Target, a CdiI immunity protein domain-containing protein from Brenneria (possibly a single domain of it): MDDYPLLRNLIGAYFNQDIDIIAGTDSFEGQVEYYLADASEGFLRALTAEMDEFEARHPGELDDAFMQTFHPEVEIDDVGQFFADFRAIIQSKRNV

Starting antibody Fv: VH: QVKLVQSGAEVKKPGASVKVSCKASGYTFTTYVIAWVRQAPGQGLEWIGEIIPSLGSTNYAQKFQGRATMTADTSTSTVYMELSSLRSEDTAVYYCARYNPINFINWVWGQGTTVTVSS VL: DIQMTQSPSSLSASVGDRVTITCQASQDLSIYLNWYQQKPGKAPKLLIYYPEFLESGVPSRFSGSGSGTDYTFTISSLQPEDIATYYCQQVSSTPFTFGGGTKVEIK

In silico complex, binder last:
């Protein structure tokens, strides 16, 4: 079983049942922005690299592999899109 | 600027209680955890417990369960830690520290509050 | 509770020396370990988190590494302003316990 520590942290945080109260917003973008607050560039790169590696290791089975690896409390219908949405928010913080 | 300002030094007798305050500024108070850590003279750091102000939930190290009580006042952005049944071993500097409970980073510390317990 | 064993408890080194401090955890932390610097009379200051990411404003001579139960903190070239006590802290599970500290002095 691969160890994806930053991705595990993100998944635990994102599916925290109280994240809407803690982050002060119901929106996905707002919650991700809260999670990424004060994260260093090195942390963001390492997190993105874990997502890339996980995707590359599970072609054609990403959704099942994700559920099996991280056991999130809520099933994600499209893990590829979930990662893509995260990357987009990270990119927008870089002010490209 | 994120800042945690703690109440002043306390001198207490054994058996008394002490209540230390930690006033937060420069960030959204309810979205971060406040932890309490103490340091006896010449010793290391000991985690006491924490409070999530937005939830009112607390978590205490087993050693302090039943003696430590943490509360938050969101109207003043202040956390309180009360330690009861004081003993000489409770003589220490008491720190509050803030961190993000979602990613566990960005720990910022208060200046410390010296509590001296002597007969 | 997770026990943190930090070594050495103290060391003396010359300016420019490489300094290495280790922490060993009684349980797997994955990567959830922080390093702090504490100068006398001051609160601890976070230097490094998870265990390799430098906090903003921390000089690059400070570094961290490790995973699982074994972690290393390094000052690549000791400077006079680095005289302090250094602590590891696990943030894997509460209570977030600390190592016993390493006092660093200049010879």
């Amino acid at each position: 079983m691969d160890d994806y520590p930053l991705l595990r942290n993100l998944i635990g945080a994102y599916f925290n049942q109280d994240i809407d109260i803690i982050a002060g917003t119901d929106s996905f973008e707002g919650q991700v922005e809260y999670y990424l607050a004060d994260a260093s560039e090195g942390f963001l790169r390492a997190l993105t690299a874990e997502m890339d590696e996980f995707e590359a290791r599970h072609p054609g089975e990403l959704d099942d592999a994700f559920m099996q690896t991280f056991h999130p409390e809520v099933e994600i219908d499209d893990v590829g899109q979930f990662f893509a949405d995260f990357r987009a928010i990270i990119q927008s913080k870089r002010n490209v | 600027q994120v800042k945690l300002v703690q109440s002043g030094a306390e001198v207490k007798k054994p058996g008394a209680s002490v209540k230390v305050s930690c006033k937060a500024s420069g960030y959204t108070f309810t979205t971060y955890v406040i932890a309490w850590v103490r340091q006896a003279p010449g010793q290391g750091l000991e985690w006491i417990g924490e409070i999530i102000p937005s939830l009112g939930s607390t978590n205490y190290a087993q050693k302090f369960q039943g003696r430590a009580t943490m509360t938050a006042d969101t109207s003043t952005s202040t956390v309180y830690m009360e330690l009861s049944s004081l003993r000489s071993e409770d003589t220490a500097v008491y720190y509050c520290a803030r961190y993000n409970p979602i990613n566990f980073i960005n720990w910022v510390w208060g200046q410390g509050t010296t509590v001296t317990v002597s007969s | 509770d997770i026990q943190m064993t930090q070594s050495p408890s103290s060391l003396s080194a010359s300016v420019g020396d490489r300094v290495t401090i280790t922490c060993q955890a009684s349980q797997d932390l994955s990567i959830y370990l922080n390093w702090y610097q504490q100068k006398p009379g001051k609160a601890p200051k976070l230097l490094i988190y998870y265990p390799e990411f430098l906090e903003s404003g921390v000089p690059s001579r400070f570094s961290g590494s490790g995973s699982g139960t074994d972690y290393t903190f390094t000052i690549s070239s000791l400077q006079p302003e680095d005289i302090a006590t250094y602590y590891c802290q696990q943030v894997s599970s509460t209570p977030f316990t600390f190592g016993g500290g390493t006092k660093v002095e200049i010879k």

The site was largely helical, with loop residues including Asn16, Asp18 and Asp38 to Ser40. The antibody's heavy chain (HC) covered the region around target Ile22, Tyr34, Tyr35 and Asp38, while its light chain (LC) lay against target Pro5, Leu6, Asn9 and the surface around Phe43. Binder residues are prefixed HC or LC throughout, and unprefixed residues belong to the target. Numbering is sequential along each chain and follows no antibody scheme.

All structures and binding outcomes described here were predicted in silico, and none was measured.

## Step 1: HC position 106

The binder with HC p.Asn106Asp was predicted to underperform the current lead, at this point the starting design. HC Asn106, in CDR-H3, had rested against target Asp38 and formed a hydrogen bond with it. The variant could not be placed reliably on the target, but a carboxylate in place of the amide would plausibly lose the bond and repel Asp38. The edit was dropped.

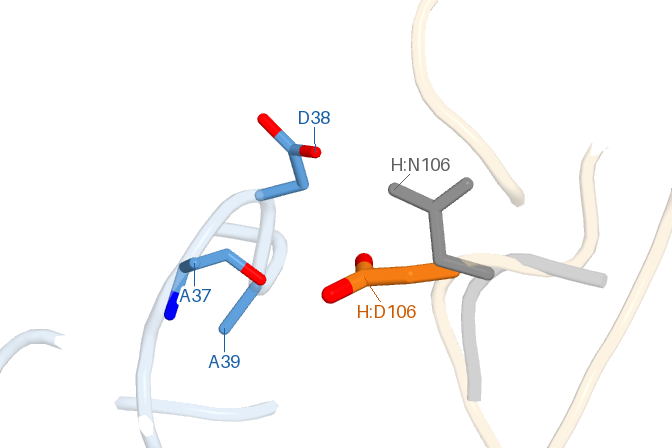
HC p.Asn106Asp beside target Ala37, Asp38 and Ala39, with the old side chain in gray, the new one in orange and target residues in blue. Only one of the repeated predictions is pictured each time, with dashes for its possible hydrogen bonds; the text counts only contacts that most of the models share.

## Step 2: HC position 31 and LC position 53

Once HC p.Thr31Ser and LC p.Phe53Ile were introduced, the binder was modelled as binding more loosely. HC Thr31, in CDR-H1, had touched target Ile22 and Tyr34, with a hydrogen bond from its backbone to the latter. LC Phe53, in CDR-L2, had covered target Leu6, Gly42, Phe43 and Ala46. Both edits reduced nonpolar bulk, but no dependable pose emerged, and this step alone could not separate their effects. Neither was kept.

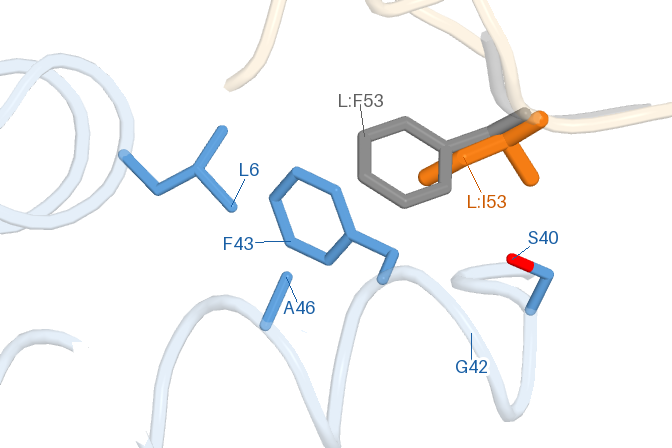
LC p.Phe53Ile, overlaid on the earlier design's pose, with target Leu6, Ser40, Gly42, Phe43 and Ala46.

## Step 3: LC position 53

The LC p.Phe53Ile variant was expected to bind less tightly than the current lead. This edit was therefore unfavorable by itself in the starting background. The binder may have depended on the broad contact between the aromatic ring and the patch around target Phe43, although the variant's pose was too uncertain to confirm this. The starting design remained the lead.

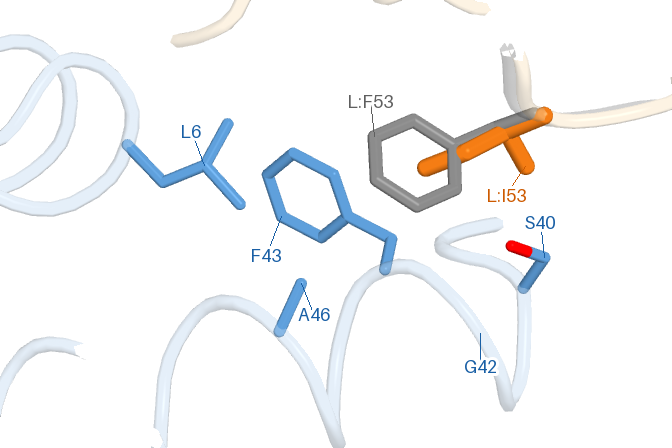
LC p.Phe53Ile alone, superimposed on the earlier pose, near target Leu6, Gly42, Phe43 and Ala46.

## Step 4: HC position 102

The binder with HC p.Ile102Leu was predicted to outbind the current lead. HC Ile102, in CDR-H3, had sat among target Ala13, Asn16, Ile22, Tyr34 and Tyr35. Leucine preserved these contacts and also reached Ile19. Because the residues are isomers, the benefit probably came from shape, with a branch farther from the backbone better fitting this mostly hydrophobic pocket. The edit was carried forward.

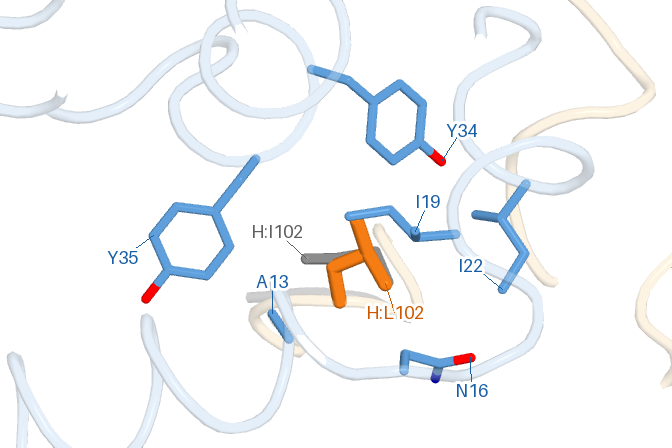
HC p.Ile102Leu among target Ala13, Asn16, Ile19, Ile22, Tyr34 and Tyr35.

## Step 5: LC position 31

With LC p.Ile31Leu in place, computed binding became weaker. In the current lead, LC Ile31 of CDR-L1 touched target Pro5 and Leu6, whereas leucine reached only Pro5. Neighboring LC Tyr32 exchanged its hydrogen bond to the Pro5 backbone for one to Asn9, and HC Arg98 gained a salt bridge with Asp38. These gains apparently did not offset the poorer fit around Pro5 and Leu6, and isoleucine was retained.

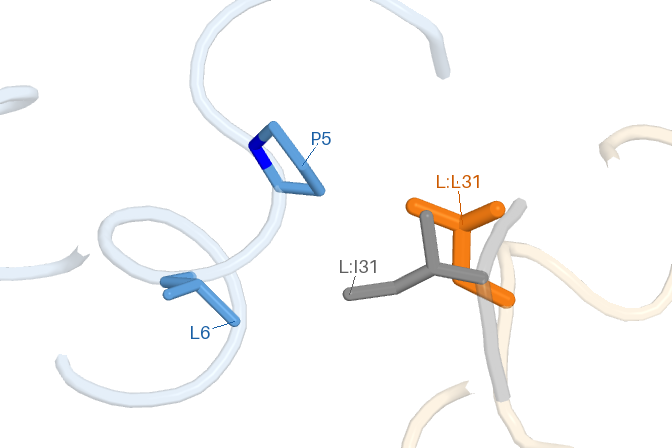
LC p.Ile31Leu beside target Pro5 and Leu6.

## Step 6: LC position 31

The LC p.Ile31Met variant was expected to hold the target less tightly than the current lead. Methionine likewise touched Pro5 but not Leu6, with the same switch by LC Tyr32 and the same new HC Arg98 salt bridge. In addition, LC Tyr50 met Leu6, and HC Asn106 lost its hydrogen bond to Asp38. Together, the two substitutions suggested that β-branched isoleucine suited this surface better than other side chains of similar size. The lead was unchanged.

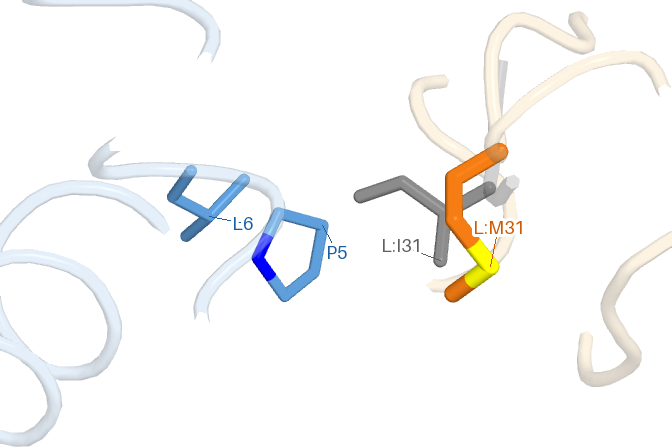
LC p.Ile31Met beside target Pro5 and Leu6.

## Step 7: HC position 54

The binder with HC p.Ser54Ala was predicted to match the current lead. HC Ser54, in CDR-H2, had only grazed target Ile21 and Ile22, and alanine made marginal contact with Ile21 alone. The hydroxyl seemed to contribute little beside these nonpolar residues. Serine stayed in the lead.

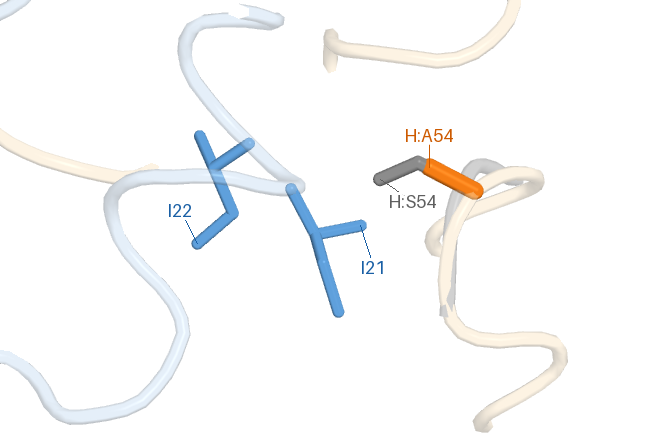
HC p.Ser54Ala near target Ile21 and Ile22.

## Step 8: HC position 106

Once HC p.Asn106Gly was introduced, the binder was modelled as binding more tightly. Asparagine had formed hydrogen bonds to target Asp38 and the Ala37 backbone, while glycine scarcely reached Asp38. Other residues engaged instead: HC Arg98 formed a salt bridge with Asp38, HC Tyr32 hydrogen-bonded to the same residue, and HC Asn100 gained a hydrogen bond to Tyr34. Removing the side chain may have provided the room or loop flexibility for these partners to settle against the target. The variant became the lead.

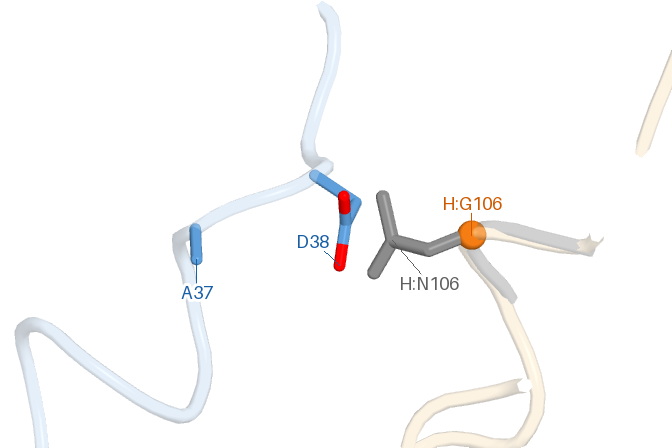
HC p.Asn106Gly beside target Ala37 and Asp38.

## Step 9: HC position 106

The HC p.Gly106Lys variant was expected to bind less tightly than the current lead. Lysine lay against target Asp38 more fully than glycine had, but formed no salt bridge despite its complementary charge. The hydrogen bond that HC Asn100 had just gained to Tyr34 disappeared. Bulk here thus appeared to disturb the arrangement of CDR-H3, and glycine was kept.

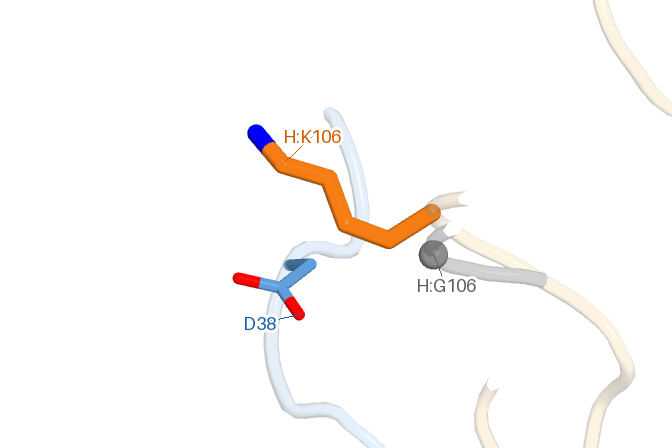
HC p.Gly106Lys beside target Asp38.

## Step 10: LC positions 30 and 50

The binder with LC p.Ser30Asp and LC p.Tyr50Lys was predicted to underperform the current lead by a wide margin. LC Ser30, in CDR-L1, had hydrogen-bonded to target Asp2, and LC Tyr50, in CDR-L2, had leaned on Phe43. No reliable complex was obtained for the variant. Repulsion from Asp2 and the placement of a charge on a hydrophobic patch were both plausible causes, but neither was tested alone. Both edits were discarded.

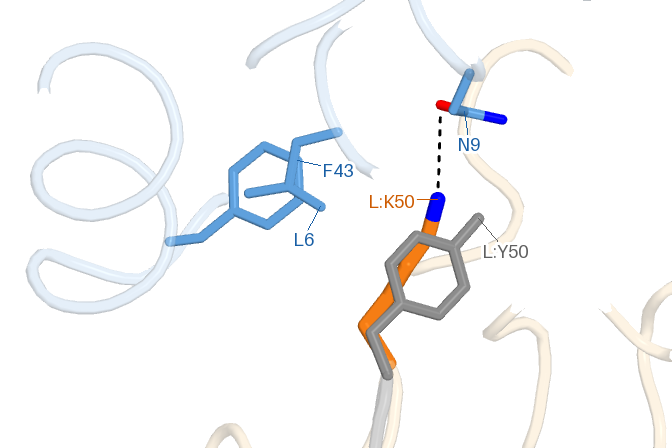
LC p.Tyr50Lys with target Leu6, Asn9 and Phe43.

## Step 11: HC positions 31 and 52

After HC p.Thr31Ser and HC p.Ile52Leu were made, computed binding became much tighter. HC Ser31 kept threonine's contacts with target Tyr34 but replaced its packing against Ile22 with a hydrogen bond to that residue's backbone. In CDR-H2, HC Leu52 now lay against Ile22, whereas isoleucine had made no consistent target contact. HC Ser54 also settled onto Ile21, while HC Leu102 lost contact with Ile22 and HC Tyr32 lost its bond to Asp38.

Combining a backbone hydrogen bond with fresh nonpolar contact at Ile22 may have outweighed those losses, although the gain could not be assigned to either edit. Both were carried forward.

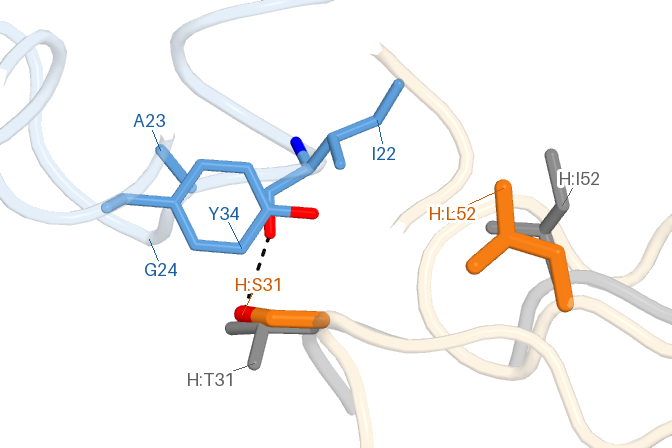
HC p.Thr31Ser and HC p.Ile52Leu with target Ile22, Ala23, Gly24 and Tyr34.

## Step 12: HC position 58

The HC p.Thr58Ile variant was expected to bind about as well as the current lead. Neither threonine nor isoleucine at this CDR-H2 position engaged the target persistently, which probably explained why added hydrophobicity made little difference. The edit was not retained.

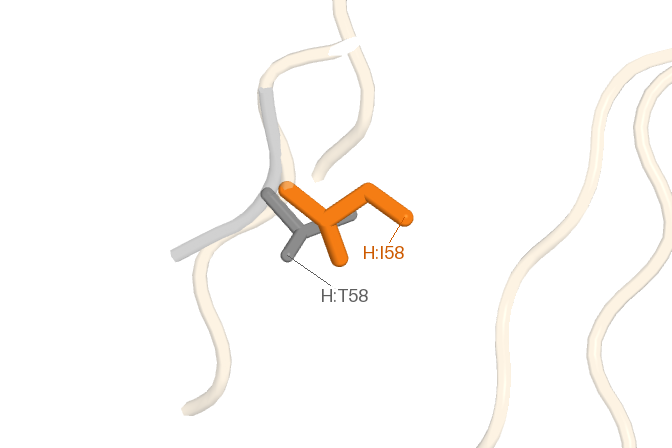
HC p.Thr58Ile, with no target residue near enough to be drawn.

## Step 13: HC position 103

The binder with HC p.Asn103Ile was predicted to fall short of the current lead. HC Asn103, in CDR-H3, had contacted target Tyr35 and hydrogen-bonded to its backbone. Isoleucine still touched Tyr35 and reached Phe43, but its side chain could not form the bond, and LC Tyr50 lost its own contact with Phe43. The edit seemed to sacrifice a polar anchor for surface that the binder already covered, and it was dropped.

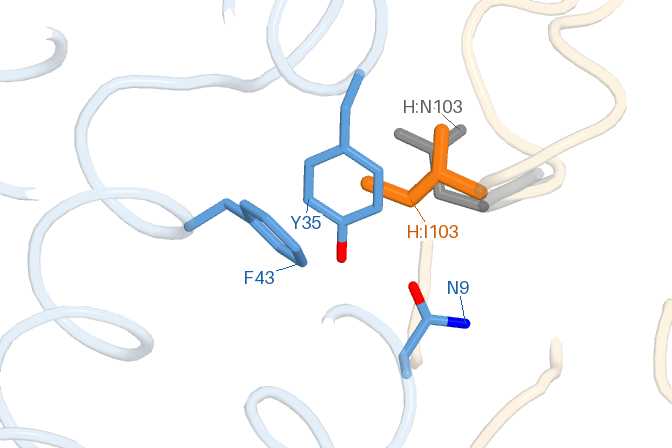
HC p.Asn103Ile with target Asn9, Tyr35 and Phe43.

## Step 14: LC position 53

Once LC p.Phe53Ile was introduced into the current lead, the binder was modelled as binding more tightly. Isoleucine kept the contacts with target Gly42 and Phe43 and gave up Leu6 and Ala46. Meanwhile, the backbone of LC Leu54 gained a hydrogen bond to Ser40, LC Tyr32 gained one to Asn9, and HC Ile105 met Phe43. The smaller side chain may have let the surrounding loops seat more closely.

The same edit had weakened predicted binding in step 3. The two backgrounds differed only in the HC edits accepted since then, so its effect evidently depended on one or more of those. This time it was carried forward.

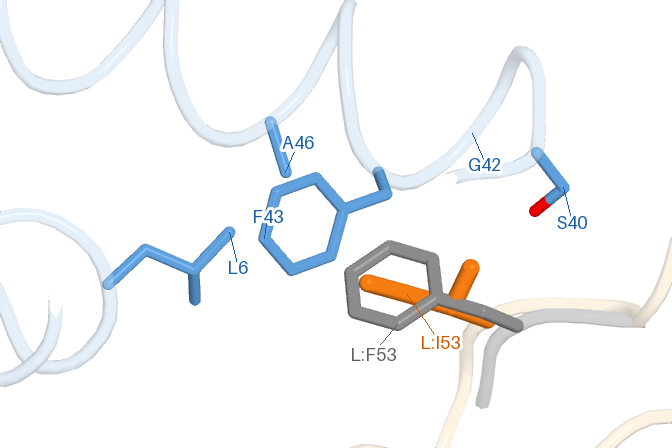
LC p.Phe53Ile with target Leu6, Ser40, Gly42, Phe43 and Ala46.

## Step 15: HC position 54

The HC p.Ser54Ala variant was expected to bind about as tightly as the current lead. HC Ser54 by now rested on target Ile21, and alanine did the same. As in step 7, the hydroxyl appeared dispensable, but removing it brought no clear advantage and serine remained.

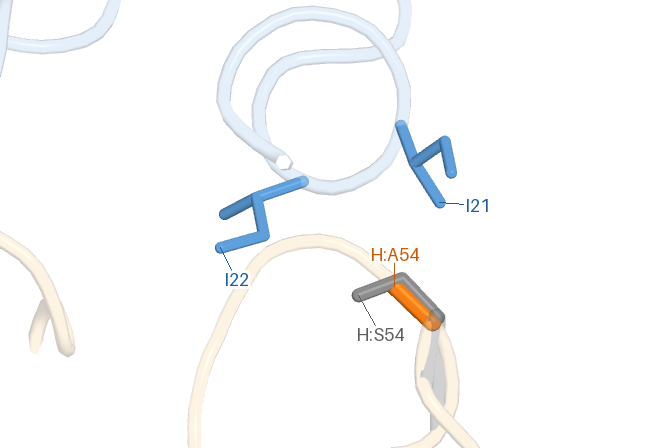
HC p.Ser54Ala beside target Ile21 and Ile22.

## Step 16: LC position 50

The binder with LC p.Tyr50Phe was predicted to be on a par with the current lead. Tyrosine had touched target Leu6 and Phe43, and phenylalanine kept only Phe43. Elsewhere, a backbone hydrogen bond to Asn9 passed from HC Leu102 to HC Asn103, HC Leu102 regained Ile22, and HC Ile105 lost Phe43. These shifts seemed to balance, suggesting that the ring could serve without its hydroxyl. The lead kept tyrosine.

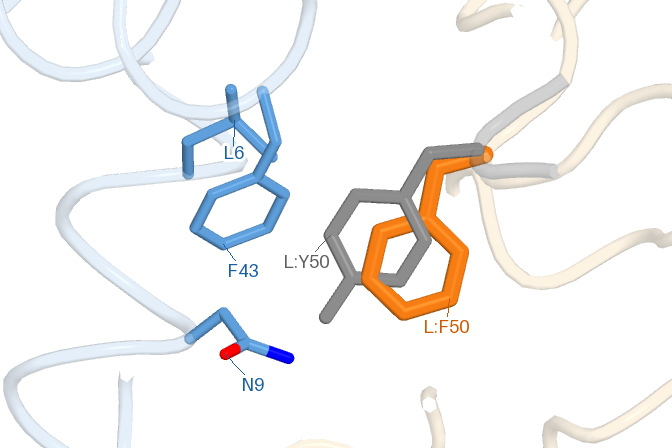
LC p.Tyr50Phe with target Leu6, Asn9 and Phe43.

## Step 17: HC position 105 and LC position 53

With HC p.Ile105Asp and LC p.Ile53Tyr in place, computed binding became much weaker. HC Ile105, in CDR-H3, had lain across target Asp38, Ala39 and Phe43, and LC Ile53 against Gly42 and Phe43. The variant's placement was uncertain. Aspartate may have removed nonpolar contact while repelling Asp38, and tyrosine may have crowded the surface at Gly42, but their contributions were not resolved. Neither was kept.

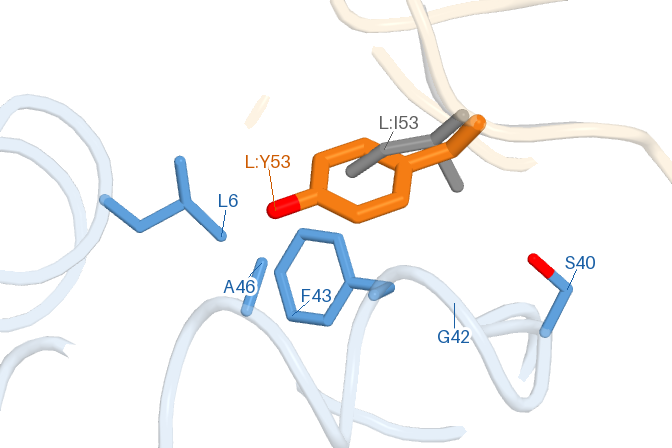
LC p.Ile53Tyr, overlaid on the earlier design's pose, with target Leu6, Ser40, Gly42, Phe43 and Ala46.

## Step 18: HC positions 31 and 52

The variant combining HC p.Ser31Thr and HC p.Leu52Phe was expected to bind less tightly than the current lead. Threonine touched target Ile22, Ala23 and Tyr34 but lacked serine's hydrogen bond to the Ile22 backbone. Phenylalanine contacted Ile22 as leucine had, yet HC Ser54 lost Ile21 and HC Leu55 lost Asp18 and Ile22. New contacts from HC Tyr32 to Asp38 and from HC Leu102 to Ile22 apparently did not compensate. The missing bond, displacement of CDR-H2 by the larger ring, or both could have been responsible. The pair was discarded.

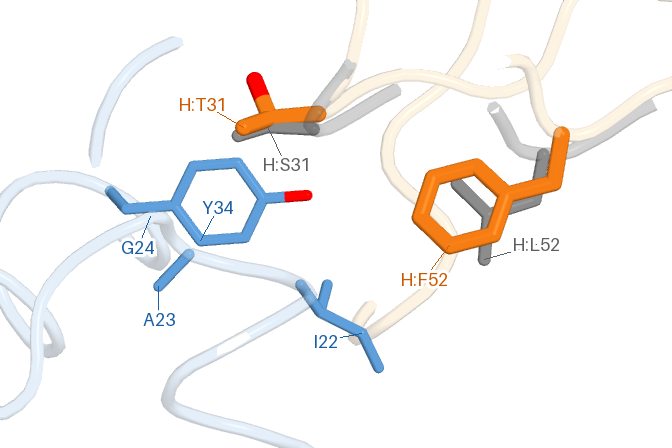
HC p.Ser31Thr and HC p.Leu52Phe with target Ile22, Ala23, Gly24 and Tyr34.

## Final design and target preferences

The best design overall arose in step 14 and was predicted to bind far more tightly than the starting Fv. It carried HC p.Thr31Ser, HC p.Ile52Leu, HC p.Ile102Leu, HC p.Asn106Gly and LC p.Phe53Ile, and its interface was modelled with confidence.

Final sequence: VH: QVKLVQSGAEVKKPGASVKVSCKASGYTFTSYVIAWVRQAPGQGLEWIGEILPSLGSTNYAQKFQGRATMTADTSTSTVYMELSSLRSEDTAVYYCARYNPLNFIGWVWGQGTTVTVSS VL: DIQMTQSPSSLSASVGDRVTITCQASQDLSIYLNWYQQKPGKAPKLLIYYPEILESGVPSRFSGSGSGTDYTFTISSLQPEDIATYYCQQVSSTPFTFGGGTKVEIK

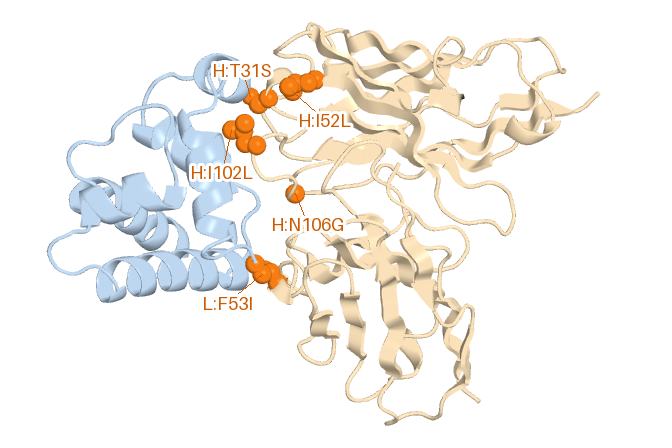
The whole final complex, with the target in pale blue, the binder in pale orange and side chains that differ from the start as orange spheres.

The predictions favored closely fitted nonpolar side chains on the target's hydrophobic patches. These were HC Leu102 near Ala13, Ile19 and Tyr34, HC Leu52 and HC Leu55 around Ile21 and Ile22, and LC Ile31 at Pro5. Target Phe43 was surrounded by HC Ile105, framework LC Tyr49, an aromatic ring at LC position 50 and LC Ile53, the last preferred only after the HC had changed.

The favored polar contacts often involved the target's backbone, with HC Ser31 bonding at Ile22, HC Asn100 at Tyr34, HC Asn103 at Tyr35 and LC Tyr49 at Ser40. Target Asp38 was best served by a salt bridge from HC Arg98 together with glycine at HC position 106. HC positions 54 and 58 tolerated the substitutions tried.

The predictions disfavored acidic or long side chains at HC position 106, leucine or methionine at LC position 31, and trading the HC Asn103 hydrogen bond for hydrophobic contact. On the weaker evidence of paired edits, they also argued against charges beside Phe43, an acid facing Asp2 and a bulky ring at HC position 52.